# Reading the surface of VapC, one side chain at a time

How do you take hold of a surface that is part grease and part charge? That is the problem at this site on ribonuclease VapC from Campylobacterota, where leucines, isoleucines and phenylalanines lie among glutamates and lysines. Covering the first kind sheds water favorably, but covering the second costs something unless the binder supplies polar partners.

Here is the target: MILLDTNILIQILKGDKITTDKVESLPESIAISSISAMELYYGAFNKKEVRKIEKFISLFEIIHLSREISTKSIKLIQTYAKSHNLDIPDSLIASTAIVNRCKLLTYNVRDFKYIDGIELS

And here is our starting design, a 92-residue minibinder: QLTERQIEARQLTRRLQFELFDALVDEDEDDDYLISSRVRELESDSDDNDILILEFYARDRDGNVIASMSFDFANDDPRRAASAFLRRIRSQ

Computed backbone of the complex, before any changes:
């Protein structure tokens, strides 16, 4: 299973063909975190965009937060927030991937590759 | 673990989902549908001949299914299937 980071979703939503074709061609099953869904909605400028995002998100399986994901994220922030500027959304996305044994697909490899237990696609 | 046919069914399903999204998002109309899909496997008598059924659903905001379509992955053209599904949605 491959977890799509928010930046991948933004590029598909913008109609970027390279990103869309890449995701279409993946042999694995795909999912998104609820954090990525929240980030897309948070970035909407108006209700028309919120409706577009709702239709877009409905295409994907969502991996919801859990106690285990939350516990992992606390440890990741404790370890990496001051050394690597790991922020809360990225810690939750990384923890979702680690706990669910997903590979993470992202264009921001530098933001994740230092995290122990992460597997990047 | 995944057969070549299962991989192809997933890739086709994603392509159809993105094509349906693009066709529906460009409309500024009252047709407010949420699209979902899945691949369902039906067992066959042979190791490599599992039947793969692609299922699509359109739901209104109340969760009512207003259109659905299923088709056999091996026998259907994705563009014809997507067009047939869109016609079914639009006839509602």
């Amino acid at each position: 299973m491959i977890l799509l980071d928010t930046n991948i979703l933004i590029q598909i939503l913008k109609g970027d063909k390279i990103t869309t074709d890449k995701v279409e061609s993946l042999p694995e099953s795909i999912a998104i975190s609820s954090i990525s869904a929240m980030e897309l909605y948070y970035g909407a400028f108006n209700k028309k965009e919120v409706r577009k995002i709702e239709k877009f998100i409905s295409l994907f399986e969502i991996i919801h937060l859990s106690r285990e994901i939350s516990t992992k994220s606390i440890k990741l922030i404790q370890t990496y927030a001051k050394s690597h500027n790991l922020d809360i959304p990225d810690s939750l996305i990384a923890s979702t991937a680690i706990v669910n044994r997903c590979k993470l697909l992202t264009y921001n490899v530098r933001d994740f590759k230092y995290i122990d237990g992460i597997e990047l696609s | 673990q995944l057969t070549e046919r299962q991989i192809e069914a997933r890739q086709l399903t994603r392509r159809l989902q993105f094509e349906l999204f693009d066709a529906l998002v460009d409309e500024d109309e009252d047709d407010d549908y949420l699209i979902s899909s899945r691949v369902r496997e039906l067992e066959s008598d042979s190791d490599d001949n599992d039947i793969l059924i692609l299922e699509f659903y359109a739901r209104d905001r109340d969760g009512n299914v207003i259109a659905s379509m299923s088709f056999d992955f091996a026998n259907d053209d994705p563009r014809r299937a997507a067009s047939a599904f869109l016609r079914r949605i639009r006839s509602q």

Every structure and outcome we discuss comes from a computer prediction, with nothing measured at the bench.

The binder lays its first helix across the site, and the following loop and strand sit beside the target helix that carries Lys55. Each candidate is compared with the parent sequence, the best design so far, and its changes are kept only if it comes out ahead. The residues we change always belong to the binder.

## The first helix and the following loop

We begin with valine in place of Ile7, early in the first helix, which is predicted to make an equivalent binder of the target. Both side chains rest on the target's Pro27. Valine is one carbon smaller, and that carbon appears dispensable.

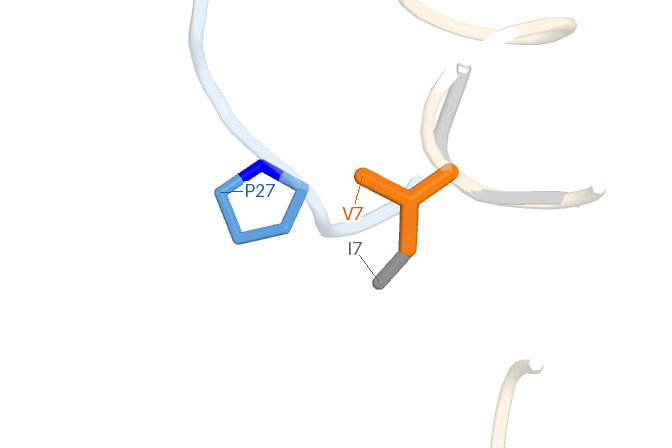
Valine in place of Ile7 beside the target's Pro27, with the old side chain gray, the new one orange and target residues blue. The close-ups each come from a single predicted structure, whose polar contacts are dashed; the discussion ignores those that don't recur across predictions.

Now take tryptophan in place of each of Ile7, Arg14 and Phe18, all along that helix. The modelled interface is far less stable, and the binder has no reliable placement. In the parent sequence, Ile7 touches the target's Pro27, Arg14 hydrogen-bonds to its backbone, and Phe18 nestles among its Ile12, Val23, Leu59 and Phe60. Crowding by the large rings is a reasonable guess, but we cannot single out one change.

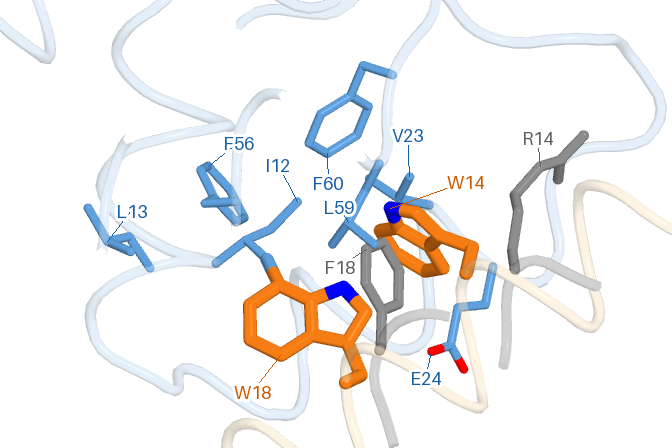
Tryptophan in place of Phe18 and Arg14, with target residues including Ile12, Val23, Glu24, Leu59 and Phe60.

With asparagine in place of Asp28, in the loop, the predicted consequence is preserved binding. Neither residue keeps a steady contact with the target, so removing this charge probably disturbs little.

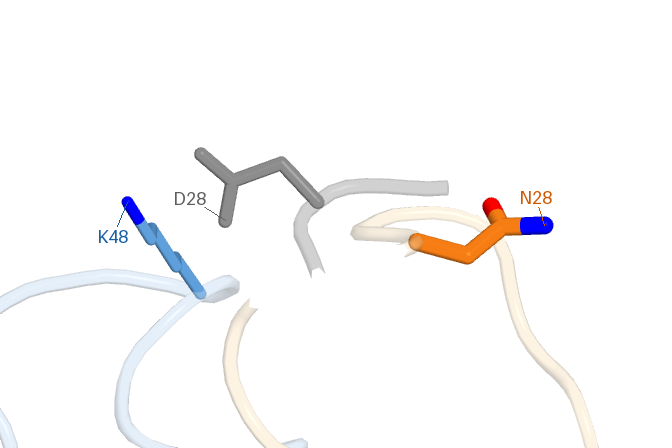
Asparagine in place of Asp28, shown with the target's Lys48.

Back in the helix, asparagine in place of Gln11 is expected to make a far poorer binder. Glutamine lies against the target's Ser25 and hydrogen-bonds to its backbone; with asparagine, no convincing complex emerges. The amide is the same but its tether is shorter, which suggests that reach matters here. Asparagine is also less comfortable in a helix.

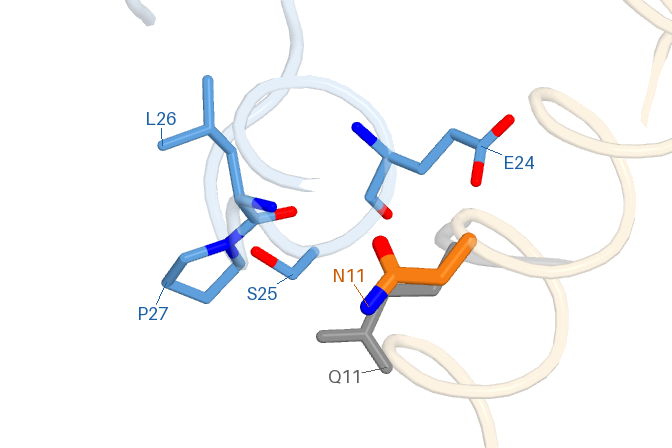
Asparagine in place of Gln11, beside the target's Glu24, Ser25, Leu26 and Pro27.

## The first strand and its approach

After phenylalanine goes in place of Leu34, on the first strand, the modelled interface is plausibly more stable. The ring lies on the same target residues as leucine did, Glu54, Lys55 and Ser58, and its broad face may cover their carbon portions better. Next door, the binder's Ile35 loses a backbone hydrogen bond to the target's Ser58 but gains packing on Leu59. Phe34 joins the parent sequence.

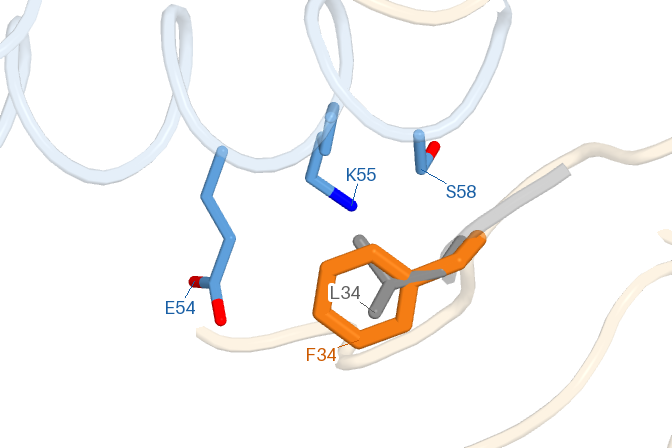
Phenylalanine in place of Leu34, against the target's Glu54, Lys55 and Ser58.

For alanine in place of Asp31, in the loop leading to that strand, the computed result is preserved binding. Aspartate makes both a salt bridge and a backbone hydrogen bond to the target's Lys55, and alanine keeps only the latter. An exposed salt bridge competes with water, which may be why this one seems worth so little.

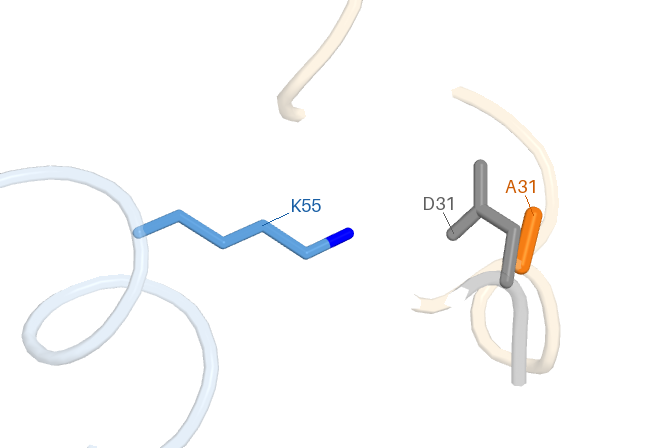
Alanine in place of Asp31, next to the target's Lys55.

## The helix against the target's backbone

Relative to the parent sequence, phenylalanine in place of Arg14, in the middle of the helix, makes a far poorer binder in the prediction. Arginine donates hydrogen bonds to the target's backbone at Val23, Glu24, Leu26 and Glu28, and also packs against Ile30. With phenylalanine, the binder's position becomes uncertain. Backbone carbonyls want donors, and this ring has none to offer.

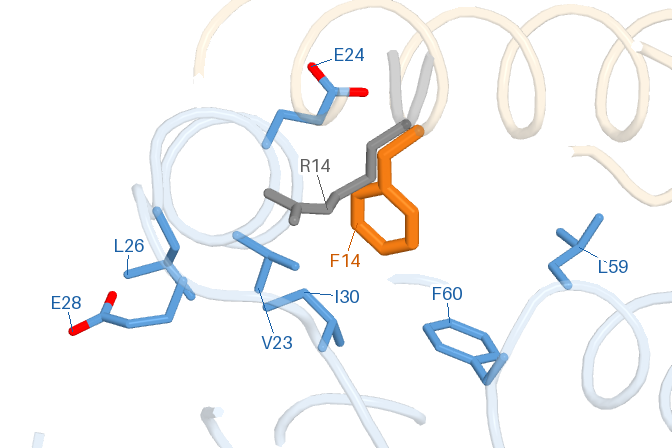
Phenylalanine in place of Arg14, with target residues including Val23, Glu24, Leu26, Glu28 and Ile30.

The next candidate has asparagine in place of Arg10, lysine in place of Arg14 and glutamate in place of Val25, all in the helix. Its computed interface is plausibly more stable. Where Arg10 had no steady partner, Asn10 hydrogen-bonds to the backbone of the target's Pro27 and touches Glu28 and Ser29. Lys14 keeps arginine's packing and its bonds to Leu26 and Glu28, while Glu25, like valine, rests on the target's Lys52.

Elsewhere, the binder's Leu2 meets the target's Glu28, and Ile35 recovers its bond to Ser58. The target's Lys55 gains a salt bridge from the binder's Asp32 and loses its bond to Asp31. We cannot divide the credit, and all three changes go forward.

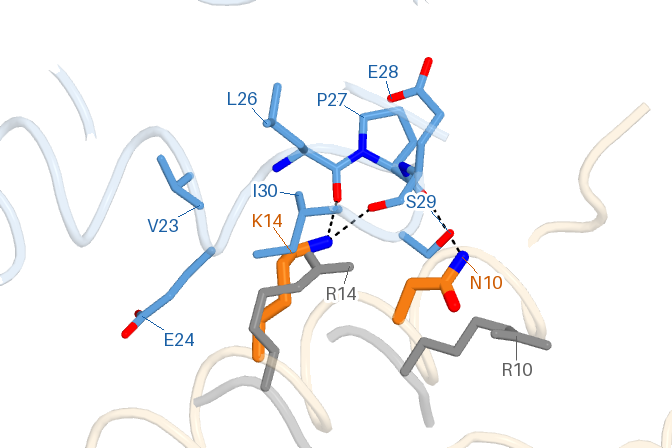
Lysine in place of Arg14 and asparagine in place of Arg10, along the target's Val23, Glu24 and Leu26 through Ile30.

What about glutamate in place of the new Lys14? The predicted consequence is greatly weakened binding. Lysine's ammonium group bonds to the target's backbone at Leu26 and Glu28, whereas the glutamate version finds no dependable fit. A carboxylate cannot donate those bonds, and is probably repelled by the carbonyl oxygens and nearby acids.

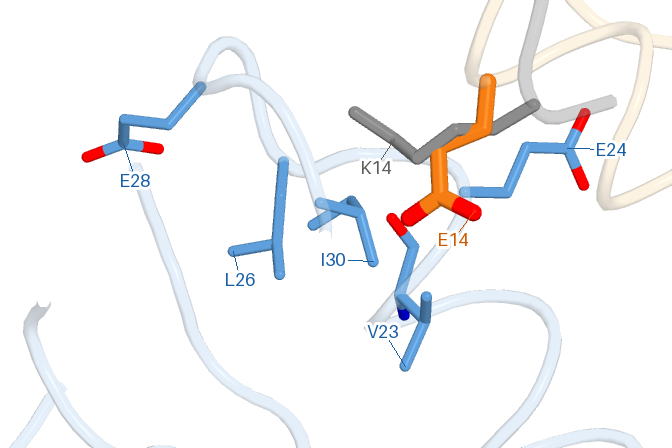
Glutamate in place of Lys14, among the target's Val23, Glu24, Leu26, Glu28 and Ile30.

## Across the strand and the helix face

On the strand, valine in place of Ile35 is predicted to make a poorer binder. Both residues make a backbone hydrogen bond to the target's Ser58 and pack on Leu59, so the local contacts do not explain it. The binder's Asp32 does lose its salt bridge to Lys55, perhaps because the smaller side chain seats the strand differently.

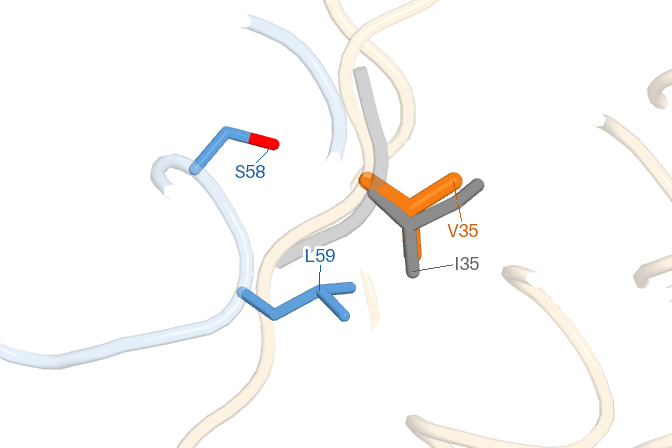
Valine in place of Ile35, beside the target's Ser58 and Leu59.

With alanine in place of Glu25, at the end of the helix, the modelled interface is plausibly as stable as before. Glutamate touches the target's Lys52, and alanine has no lasting contact. This suggests that Glu25 contributes little, even though it arrived in a successful set of changes.

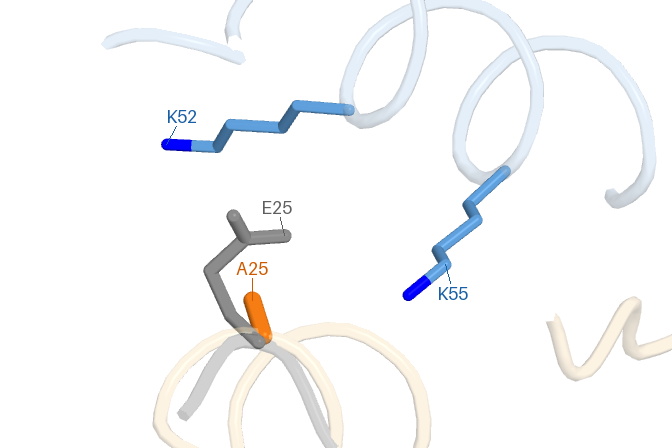
Alanine in place of Glu25, near the target's Lys52 and Lys55.

Consider glutamate in place of Arg15, tryptophan in place of Phe18 and glutamine in place of Leu24, all helix positions. The expected consequence is greatly weakened binding, with no trustworthy arrangement of the pair. Arg15 had rested on the target's Glu24 and Phe18 in its hydrophobic patch, while the binder's Leu24 had no regular target contact. Charge repulsion, an oversized ring or a disturbed binder fold could each contribute.

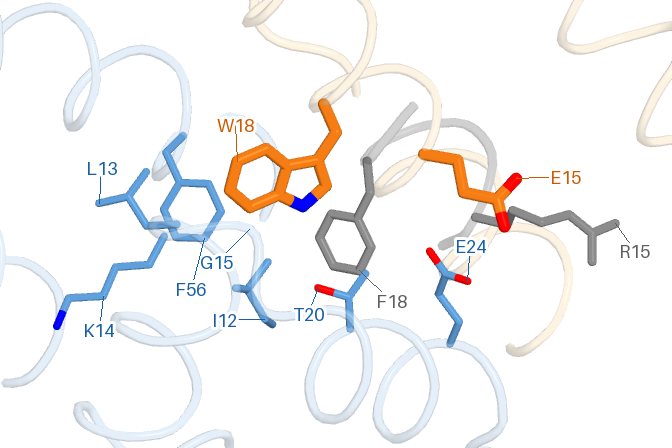
Tryptophan in place of Phe18 and glutamate in place of Arg15, overlaid on the parent's pose, with target residues including Ile12, Leu13, Thr20, Glu24 and Phe56.

Methionine in place of Gln17, also in the helix, makes an equivalent binder by the prediction. Glutamine touches the target's Leu59 and hydrogen-bonds to its backbone. Methionine gives up that bond but packs on both Leu59 and Phe60, and the binder's Asp31 regains its backbone bond to Lys55. Either the trade is even or this position matters little.

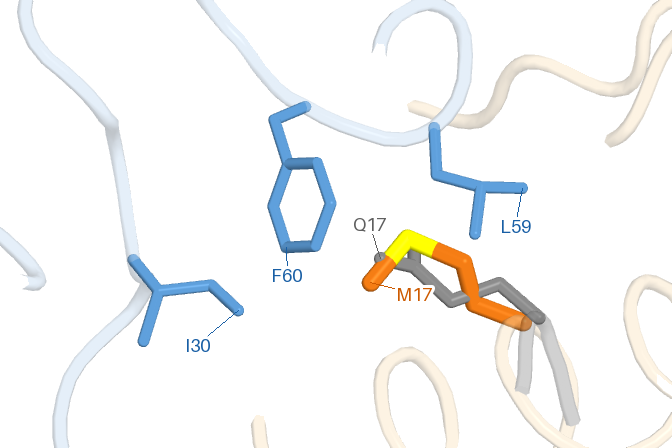
Methionine in place of Gln17, with the target's Ile30, Leu59 and Phe60.

One turn along, glutamine in place of Phe21 leaves a computed interface that is far less stable. The ring sits among the target's Leu13, Phe56 and Leu59 and the long side chains of Lys52 and Lys55. With glutamine, the binder has no well-defined position. A polar amide is presumably a poor substitute in so greasy a hollow.

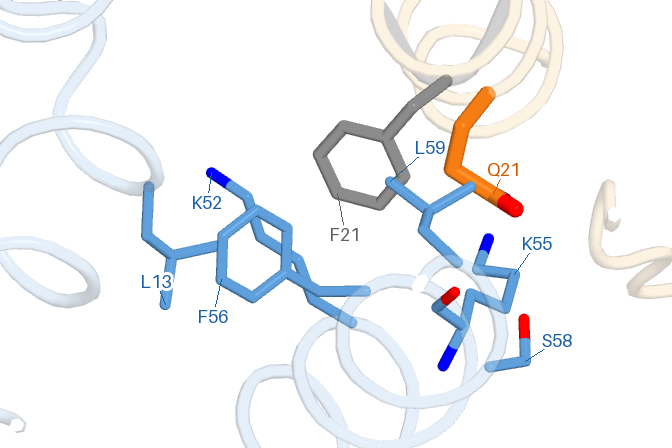
Glutamine in place of Phe21, overlaid on the parent's pose, with target residues including Leu13, Lys52, Lys55, Phe56 and Leu59.

## Around the rim of the interface

In the loop, tyrosine in place of Glu29 is predicted to weaken binding. Glutamate only grazes the target's Arg51, and tyrosine merely brushes Arg51 and Lys55. The binder's Lys14 and Gln17 gain contacts, but its Phe18 loses the target's Leu59, and both Phe21 and Asp32 lose Lys55. Swapping an acid for a bulky ring near this positive patch may shift the whole binder.

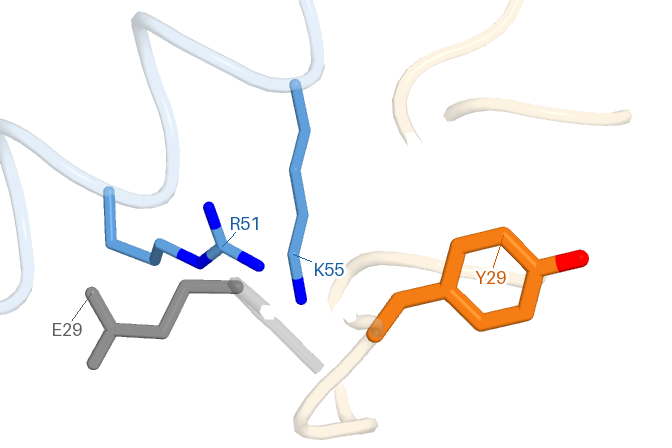
Tyrosine in place of Glu29, with the parent overlaid on the new pose, near the target's Arg51 and Lys55.

Tyrosine in place of Glu19, in the helix, is predicted to make a better binder. Neither side chain has a steady contact with the target, so the contacts offer no explanation. An effect on the binder's own structure or charge is possible, but that is speculation. Tyr19 enters the parent sequence.

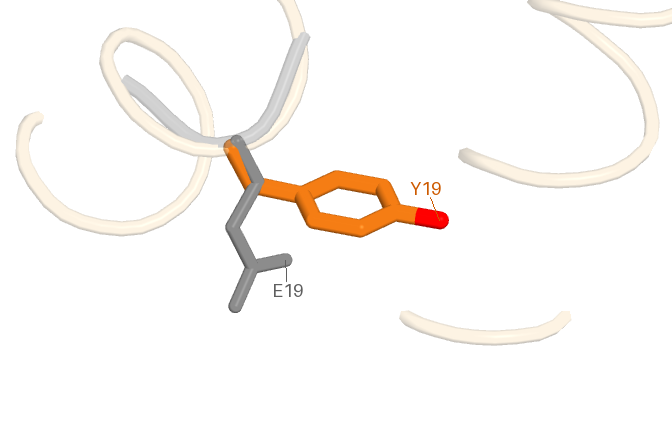
Tyrosine in place of Glu19, with no target residue close enough to be drawn.

Now we have proline in place of Leu2, phenylalanine in place of Leu42 and aspartate in place of Asn49, all in loops. The modelled interface is plausibly less stable. Leu2 packs on the target's Glu28, whereas proline meets Pro27; the other two positions have no persistent target contact before or after. That shift is visible, but we cannot assume it is the cause.

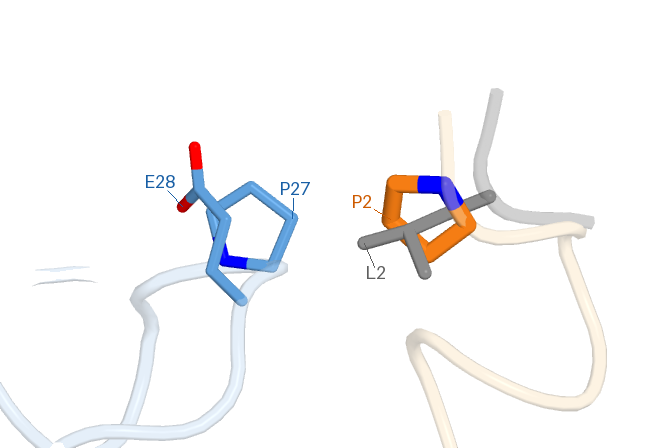
Proline in place of Leu2, beside the target's Pro27 and Glu28.

Take serine in place of Gln17 in the first helix, threonine in place of Ser36 on the strand, and aspartate in place of Ala84 in the second helix. The computed consequence is preserved binding. Ser17 lacks glutamine's bond to the target's Leu59 and hardly reaches that residue. Position 36 skims the target's Ser58 either way, position 84 stays unengaged, and the binder's Phe18 loses touch with Thr20. As with methionine, the Gln17 hydrogen bond looks dispensable.

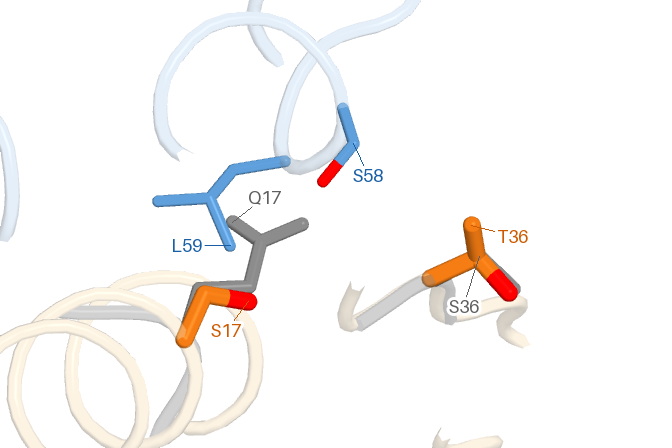
Serine in place of Gln17 and threonine in place of Ser36, near the target's Ser58 and Leu59.

In the first helix, valine in place of Arg15 is expected to make a poorer binder. Both touch the target's Glu24, but valine brings no complementary charge and suits a helix less well. Farther off, the binder's Glu25 and Asp32 lose salt bridges to the target's Lys55, its Asp31 takes over from Asp32 at Arg51, and Gln17 gains packing on Leu59. The cost may therefore be partly indirect.

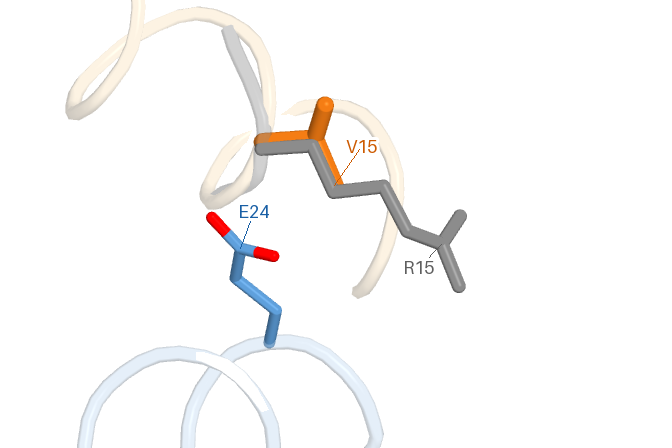
Valine in place of Arg15, against the target's Glu24.

## What this surface asks of a binder

The best design carries Asn10, Lys14, Tyr19, Glu25 and Phe34. It is predicted to bind far better than the starting design, and its interface is modelled with confidence.

Its sequence is: QLTERQIEANQLTKRLQFYLFDALEDEDEDDDYFISSRVRELESDSDDNDILILEFYARDRDGNVIASMSFDFANDDPRRAASAFLRRIRSQ

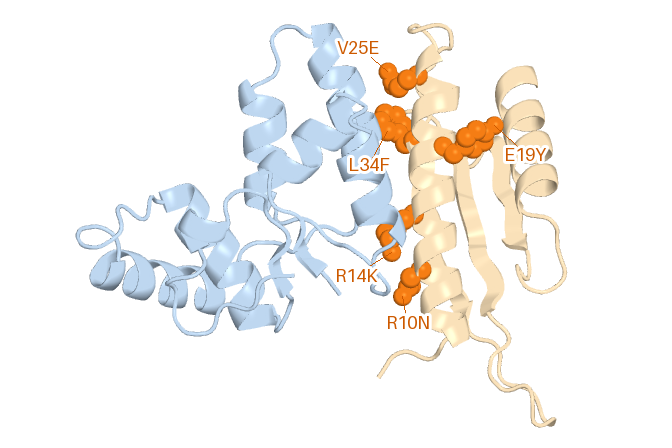
The whole final complex, with the target pale blue, the binder pale orange and the side chains that differ from the start as orange spheres.

So, how do we hold grease and charge together? For the grease, the predictions favor phenylalanine at binder position 21, against the target's Leu13, Phe56 and Leu59. Phe18 fills the adjoining patch, though its only replacement, tryptophan, was never tried alone. On the strand, they prefer phenylalanine to leucine at 34 and isoleucine to valine at 35.

For the target's exposed backbone, they favor donors with enough reach: glutamine at 11 and lysine or arginine at 14. Asn10 adds a bond there, although its own contribution is not isolated. For the charges, they favor arginine at 15, beside the target's Glu24, and an acidic binder loop facing Arg51 and Lys55. Several poorer candidates lose the salt bridge from the binder's Asp32, which is suggestive without being proof.

Positions 7, 17, 25, 28 and 31 tolerate the modest changes tried, and Tyr19 helps for reasons we cannot see. What the predictions tell us to avoid is a shortened amide at 11, a ring or an acid at 14, valine at 15, a polar side chain such as glutamine at 21, tyrosine at 29, and several tryptophans crowded onto the helix face.